# Minibinder variants against *Oleidesulfovibrio alaskensis* nucleoside diphosphate kinase

The target was nucleoside diphosphate kinase from *Oleidesulfovibrio alaskensis*.

Target sequence: MAERTFAIIKPDATRRNLEGPILSVIQQNGLRVVAMKKMRLTREQAEGFYHVHKERPFFASLTDFMTSGPIVAMVLEGDNAVARWRELMGATNPENAAEGTIRRQFAEGLEANSVHGSDAAETAAFEMGYFFNAMEITG

Starting binder sequence: MSKEKALKVAELLFEYFVALIMDYKDEEAFRFFDLGYEVHEKLIRGEASEEDIEALKKLKEEIKDEEIRNGIEDIIKKLQ

All structures and outcomes were computed, so each ranking reflects a prediction rather than a measurement.

## Helix 4 and the end of helix 1

The first mutant carried E67→D in binder helix 4, where the glutamate had rested against target A91 and hydrogen-bonded to the backbone and side chain of T92. Predicted affinity rose sharply, and this mutant became the running best. D67 kept those contacts and also packed against target T92. The shorter side chain probably held its carboxylate at a better distance from this target loop.

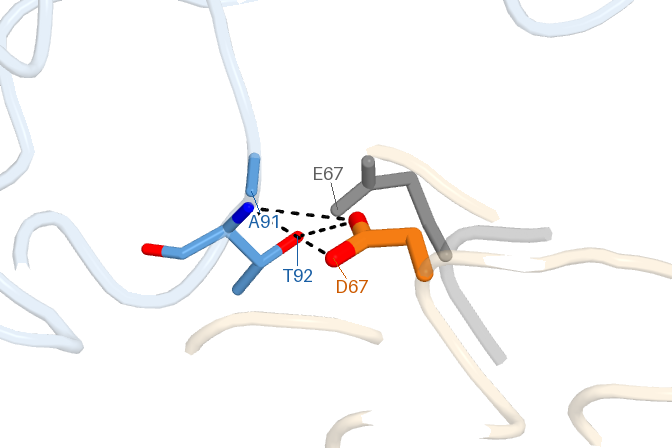
E67→D beside target A91 and T92, with the old side chain in gray, the new one in orange and target residues in blue. Each close-up shows one of several predicted models, with close polar atoms joined by dashes; a bond that most other predictions lack is treated as absent in the text.

F17→I/M22→F/D67→I altered helices 1 and 4. Binder F17 had touched target F58, M22 had lain against L62 and F65 with a backbone hydrogen bond to H116, and D67 had bonded to T92. The mutant ranked far below the running best. It could not be placed reliably on the target, so no contacts were available to explain the drop.

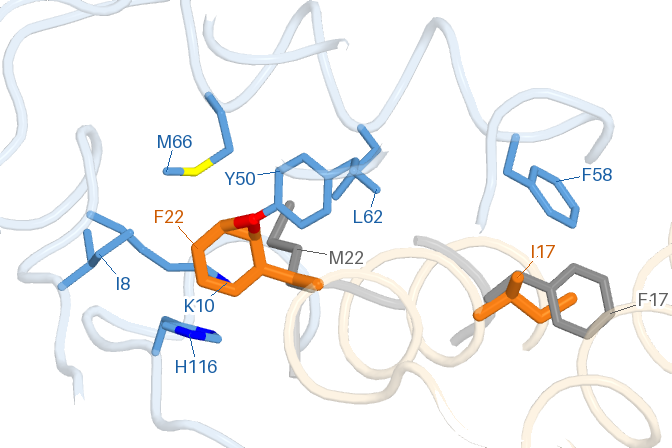
M22→F and F17→I, with target residues including F58, L62, M66 and H116.

In L20→K/I21→L/D74→N, the replaced L20 had touched target T92, I21 had contacted H53, R56, F58 and L62, and D74 in helix 4 had hydrogen-bonded to N93 and N96. A large fall in predicted affinity followed. Binder K20 gained a hydrogen bond to T92, but L21 no longer reached R56 or F58, and N74 only grazed the two target asparagines. Losing the bonds at position 74 may have mattered, although no replacement was tested alone.

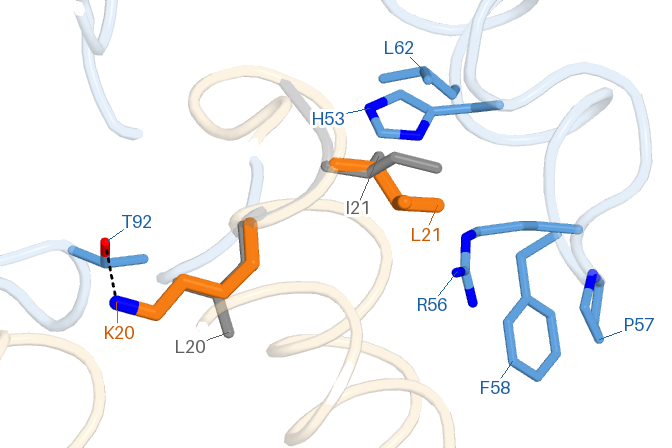
I21→L and L20→K near target H53, R56, F58, L62 and T92.

M22→Y/D23→S/Y24→W spanned the end of helix 1 and the following loop. Binder M22 had packed against target L62 and F65, D23 had formed a salt bridge with R103 and hydrogen bonds to R86 and H116, and Y24 had bonded to H53 and R86. This combination ranked much lower. Y22 made little contact, S23 bonded to target H53 and D119 instead, and W24 lay against H51, V52, T123 and F126. The segment had apparently lost its nonpolar and charged anchors together.

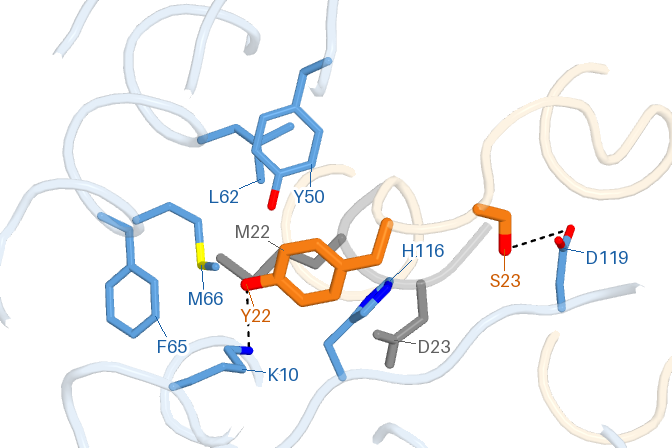
M22→Y and D23→S, with target residues including L62, F65, H116 and D119.

The single replacement D23→R reversed the charge of the binder residue that had paired with target R103 and bonded to R86 and H116. Predicted affinity fell steeply. No dependable bound arrangement emerged, but a long, positive side chain would plausibly be repelled by the two target arginines.

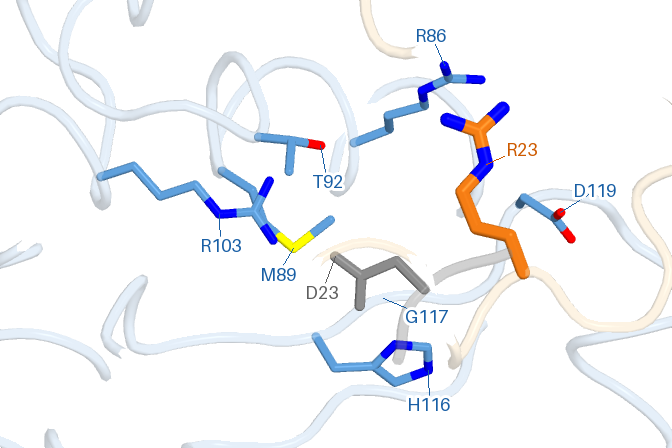
D23→R, with target residues including R86, R103 and H116.

Y24→W enlarged the binder loop residue that had packed against and hydrogen-bonded to target R86, while its backbone bonded to H53. The mutant ranked lower. The binder shifted, and W24 left R86 to sit among target residues including F49, Y50, H116 and T123, with a hydrogen bond to E127. These new contacts apparently did not repay the rearrangement needed to accommodate the larger ring.

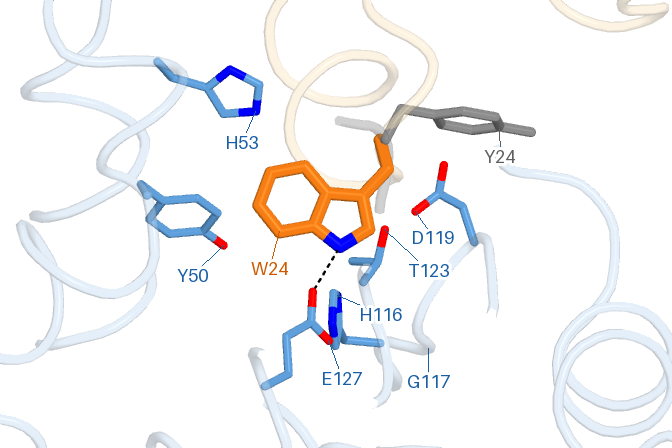
Y24→W among target Y50, H53, H116, D119, T123 and E127.

D67→L put a nonpolar side chain where the binder's aspartate had touched target A91 and hydrogen-bonded to T92. The result was a large loss of predicted affinity. L67 lay against target R86 instead, and binder D23 lost its backbone bond to that arginine. A leucine side chain cannot accept hydrogen bonds, which probably cost helix 4 its hold on T92.

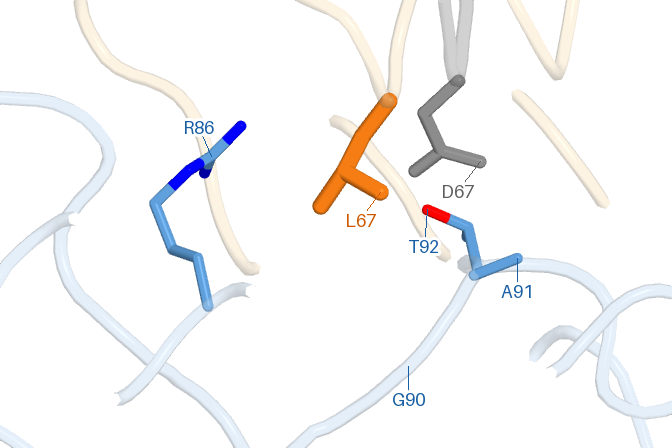
D67→L beside target R86, G90, A91 and T92.

## The nonpolar patch at target L62 and its polar surroundings

M22→F/N70→E/D74→A changed the methionine that lay against target L62 and F65, along with two helix 4 residues. Binder N70 had only brushed target N96, whereas D74 had bonded to N93 and N96. The mutant ranked far lower. F22 added contacts with target K10, Y50 and M66, and E70 packed against N96, but A74 had no lasting partner. Either the lost aspartate bonds or the rigid ring at position 22 could have been responsible.

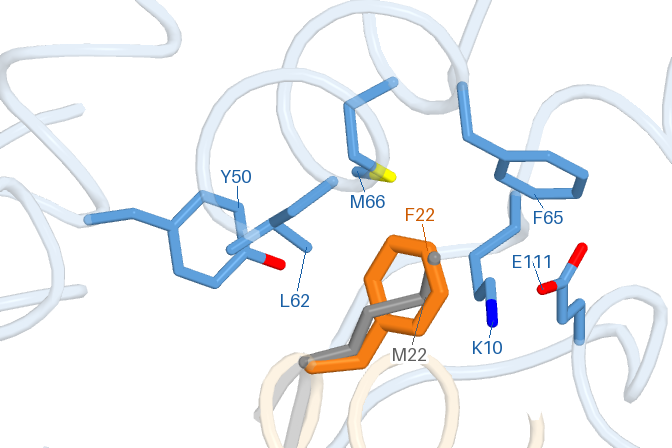
M22→F among target K10, Y50, L62, F65, M66 and E111.

F14→M/M22→I/F30→I exchanged one set of nonpolar residues for another. Binder F14 in helix 1 had touched target F58 and S61, M22 had touched L62 and F65, and F30 in helix 2 had touched H53. Predicted affinity dropped substantially. M14 retained only F58, I22 added packing against K10 and H116, and I30 scarcely reached R56. Branching close to the backbone may have suited position 22 poorly, but its effect could not be separated from the loss of the two rings.

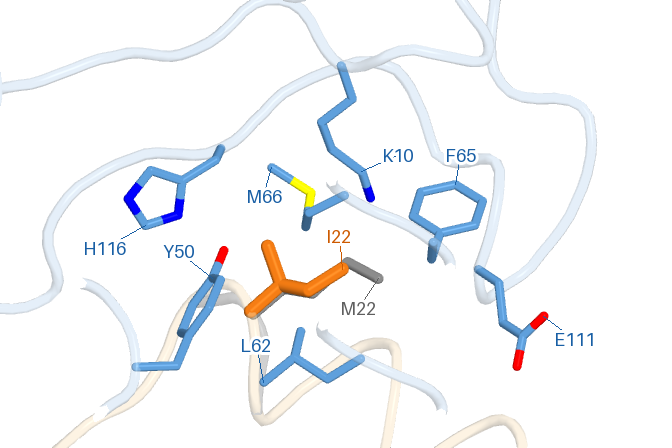
M22→I, with target residues including K10, L62, F65 and H116.

F14→Y/D67→E/D74→K involved the binder ring beside target F58 and S61, the aspartate bonded to T92, and the aspartate bonded to N93 and N96. It ranked well below the running best. Y14 hydrogen-bonded to target S61, E67 bonded to T92 and N93, and K74 traded the asparagines for a salt bridge with E95. Undoing the favorable E67→D replacement probably contributed, and the other two changes may have added to the large loss.

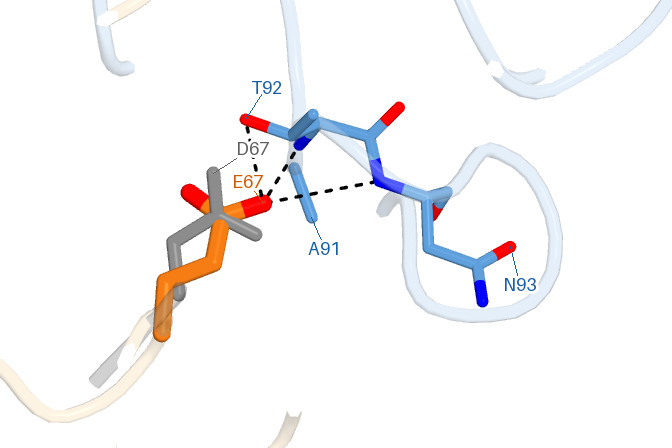
D67→E beside target A91, T92 and N93.

D23→E lengthened the binder acid that had engaged target R86, R103 and H116 while preserving its charge. Predicted affinity fell. E23 formed salt bridges with both arginines and a hydrogen bond to target T92, but lost the bond to H116 and the backbone bond to R86. The site therefore seemed to favor the short reach of aspartate as well as its negative charge.

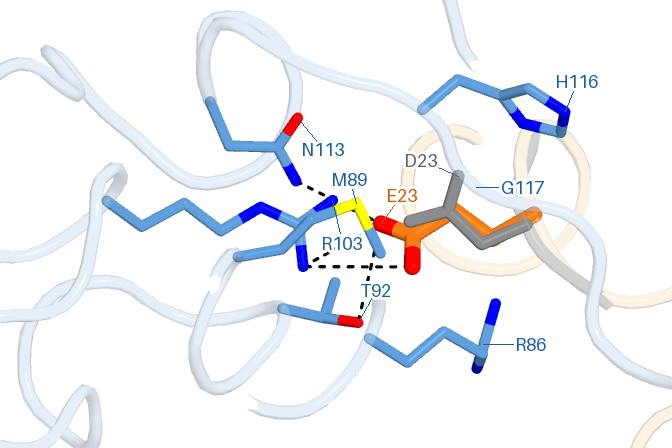
D23→E, with target residues including R86, T92, R103 and H116.

## The surface around target R56 and F58

In binder helix 2, Y37→E replaced a ring that had rested on target P57. The ranking was essentially unchanged, and the replacement was not kept. E37 formed a salt bridge with target R56 and touched P57 and F58, while binder F33 lost its contact with F58. The gains and the loss may have offset each other.

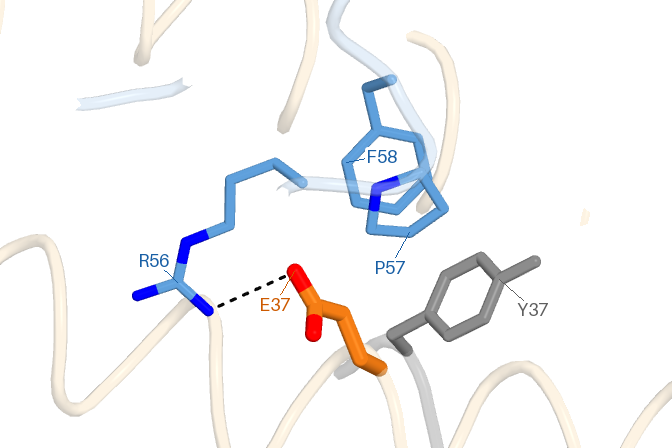
Y37→E near target R56, P57 and F58.

Before I21→V/D26→A/D67→P, binder I21 had contacted target H53, R56, F58 and L62, loop residue D26 had sat near the like-charged D119, and D67 had bonded to T92. The mutant ranked lower. V21 lost R56, A26 made a backbone hydrogen bond to D119, and P67 made only glancing contact with R86 and T92. Losing the T92 bonds plausibly outweighed any relief of repulsion at position 26.

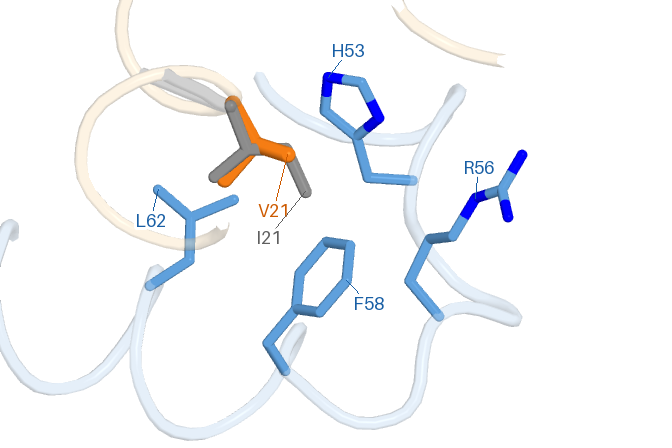
I21→V among target H53, R56, F58 and L62.

D34→Y replaced the helix 2 aspartate that had formed a salt bridge with target R56. Predicted affinity declined. Y34 found no stable partner, and elsewhere binder D23 lost its hydrogen bond to target H116. The missing charge pair was the simplest explanation, since a neutral ring cannot complement arginine as a carboxylate does.

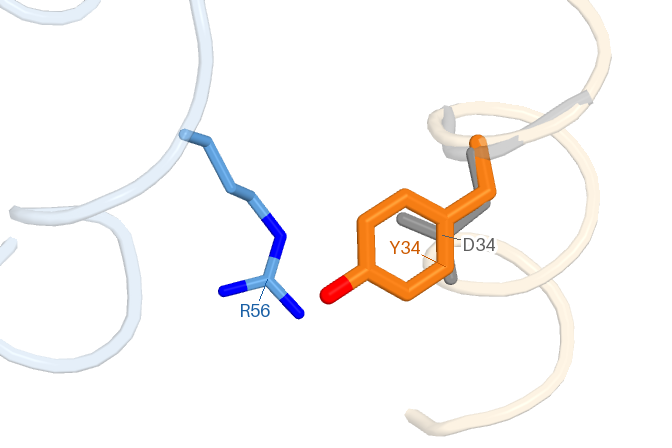
D34→Y beside target R56.

F14→E/L20→F/F30→I changed binder residues that had touched target F58 and S61, T92, and H53, respectively. This mutant ranked about level with the running best and was not carried forward. E14 still touched F58, F20 stayed on T92, and I30 lay against R56. Unless opposing effects cancelled, these positions were fairly tolerant, which pointed toward M22→I as a source of the earlier loss with F14→M/M22→I/F30→I.

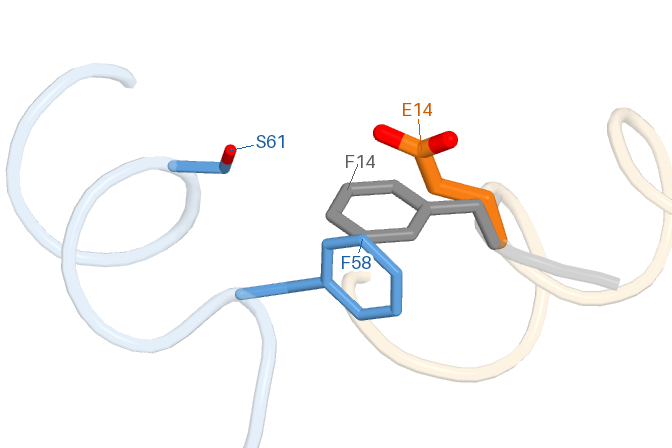
F14→E beside target F58 and S61.

## Helix 1 and the adjoining loop

M22→L placed a branched side chain of similar size where the binder's methionine had met target L62 and F65. The mutant ranked lower. L22 kept L62 and the backbone bond to H116 and reached K10, Y50 and M66, but no longer touched F65. The flexible, unbranched methionine probably fitted this patch better, even though leucine had more neighbors.

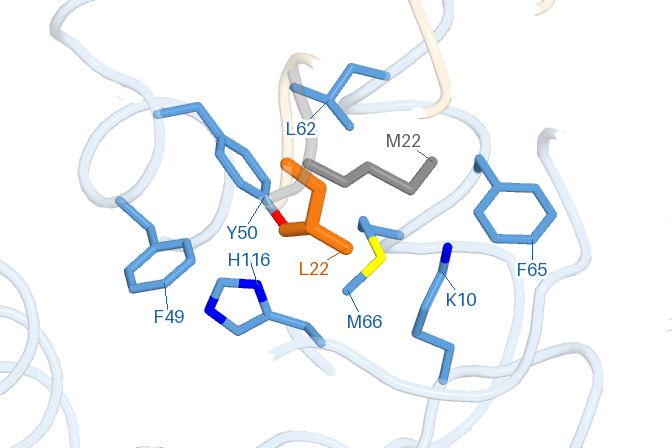
M22→L among target K10, Y50, L62, F65, M66 and H116.

E15→Q/D26→G/N70→E removed two binder acids and introduced another. E15 had packed against target L110, D26 had lain near the negative D119, and N70 had hardly reached N96. Predicted affinity rose, and all three replacements entered the running best. Q15 touched target L110 and E111, G26 made a backbone hydrogen bond to D119, and E70 rested on N96. Binder D23 also gained a salt bridge with target K10, and M22 a backbone bond to Y50. Less repulsion near target E111 and D119 was a likely reason, though no single replacement could be credited.

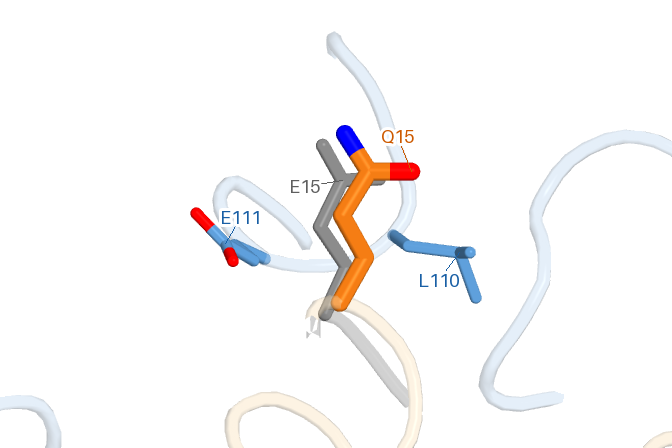
E15→Q beside target L110 and E111.

On that background, Q15→Y put a ring in place of the glutamine touching target L110 and E111. Predicted affinity held about steady, and the running best kept Q15. Y15 touched the same two residues, while some packing contacts elsewhere were gained and others lost. The position appeared to accept either neutral side chain, with no benefit from extra bulk.

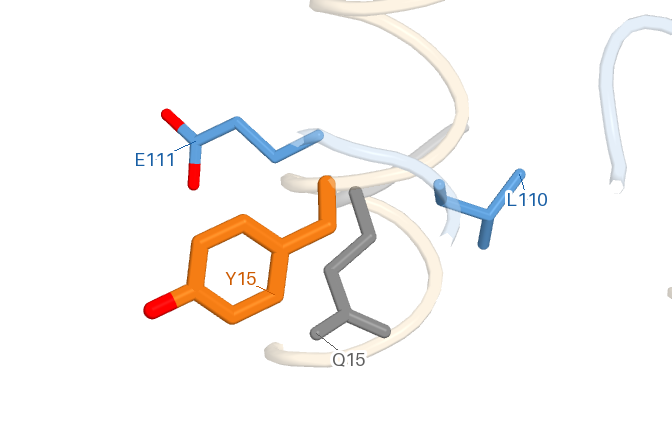
Q15→Y beside target L110 and E111.

I21→G removed the helix 1 side chain that had lain against target H53, R56, F58 and L62. The mutant ranked higher and became the running best. G21 kept only the backbone hydrogen bond to H53. Binder F14 gained contact with target P57 and V18 with L62, while F30 left H53. The contacts did not clearly explain the gain, although removing bulk may have let helix 1 settle more comfortably against the target.

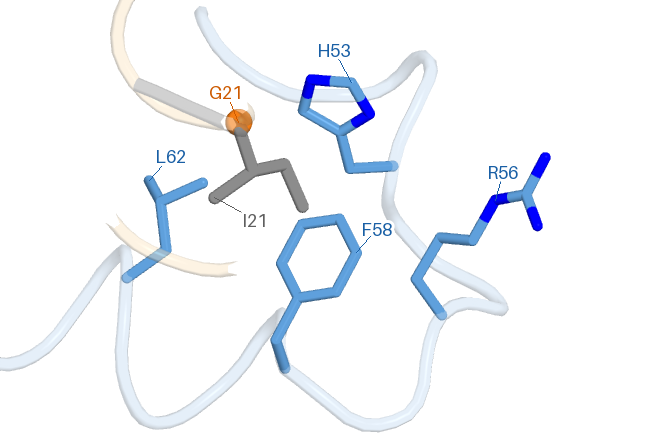
I21→G among target H53, R56, F58 and L62.

## The interface as a whole

The best design in the series carried E15→Q/I21→G/D26→G/E67→D/N70→E. It ranked far above the starting binder, and its interface was predicted with confidence.

Final binder sequence: MSKEKALKVAELLFQYFVALGMDYKGEEAFRFFDLGYEVHEKLIRGEASEEDIEALKKLKEEIKDEDIREGIEDIIKKLQ

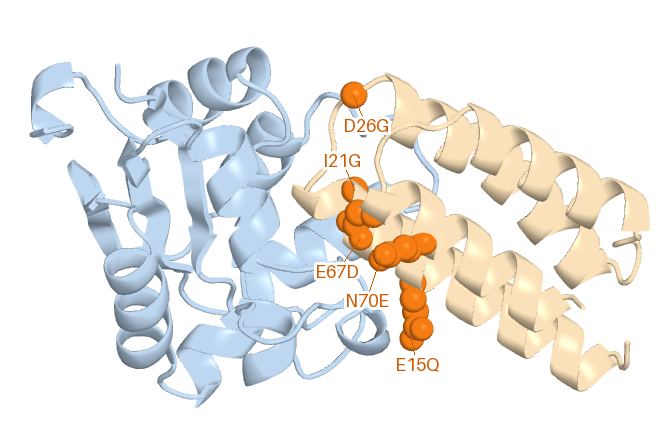
The whole final complex, with the target in pale blue, the binder in pale orange and side chains that differ from the start as orange spheres.

The predictions favored a binder anchored by positions 22 to 24. They preferred a flexible methionine at 22 against target L62, F65 and M66, a short aspartate at 23 facing K10, R103 and H116, and tyrosine rather than tryptophan at 24 beside R86. In helix 4, aspartate at 67 suited target T92 better than glutamate or leucine. Aspartate at 34 was favored opposite target R56, and probably at 74 opposite N93 and N96, although 74 was changed only in combinations.

Around these anchors, the predictions favored glycine at 21 and, with less certainty, neutral residues at 15 and 26 near target E111 and D119. Binder E70 had no steady contact in the final complex, so its value remained unclear. Binder F14, F17 and F33 covered target F58, and K25, which was never varied, paired with E127. Positions 14, 20, 30 and 37 appeared to allow some variation.

The changes to avoid, according to the predictions, were a positive or longer side chain at 23, a larger ring at 24, loss of the acid at 34 or 67, and leucine at 22, probably along with other branched or aromatic residues there. Added contacts did not reliably raise predicted affinity, which seemed to depend more on matching side-chain length, shape and charge at the anchors.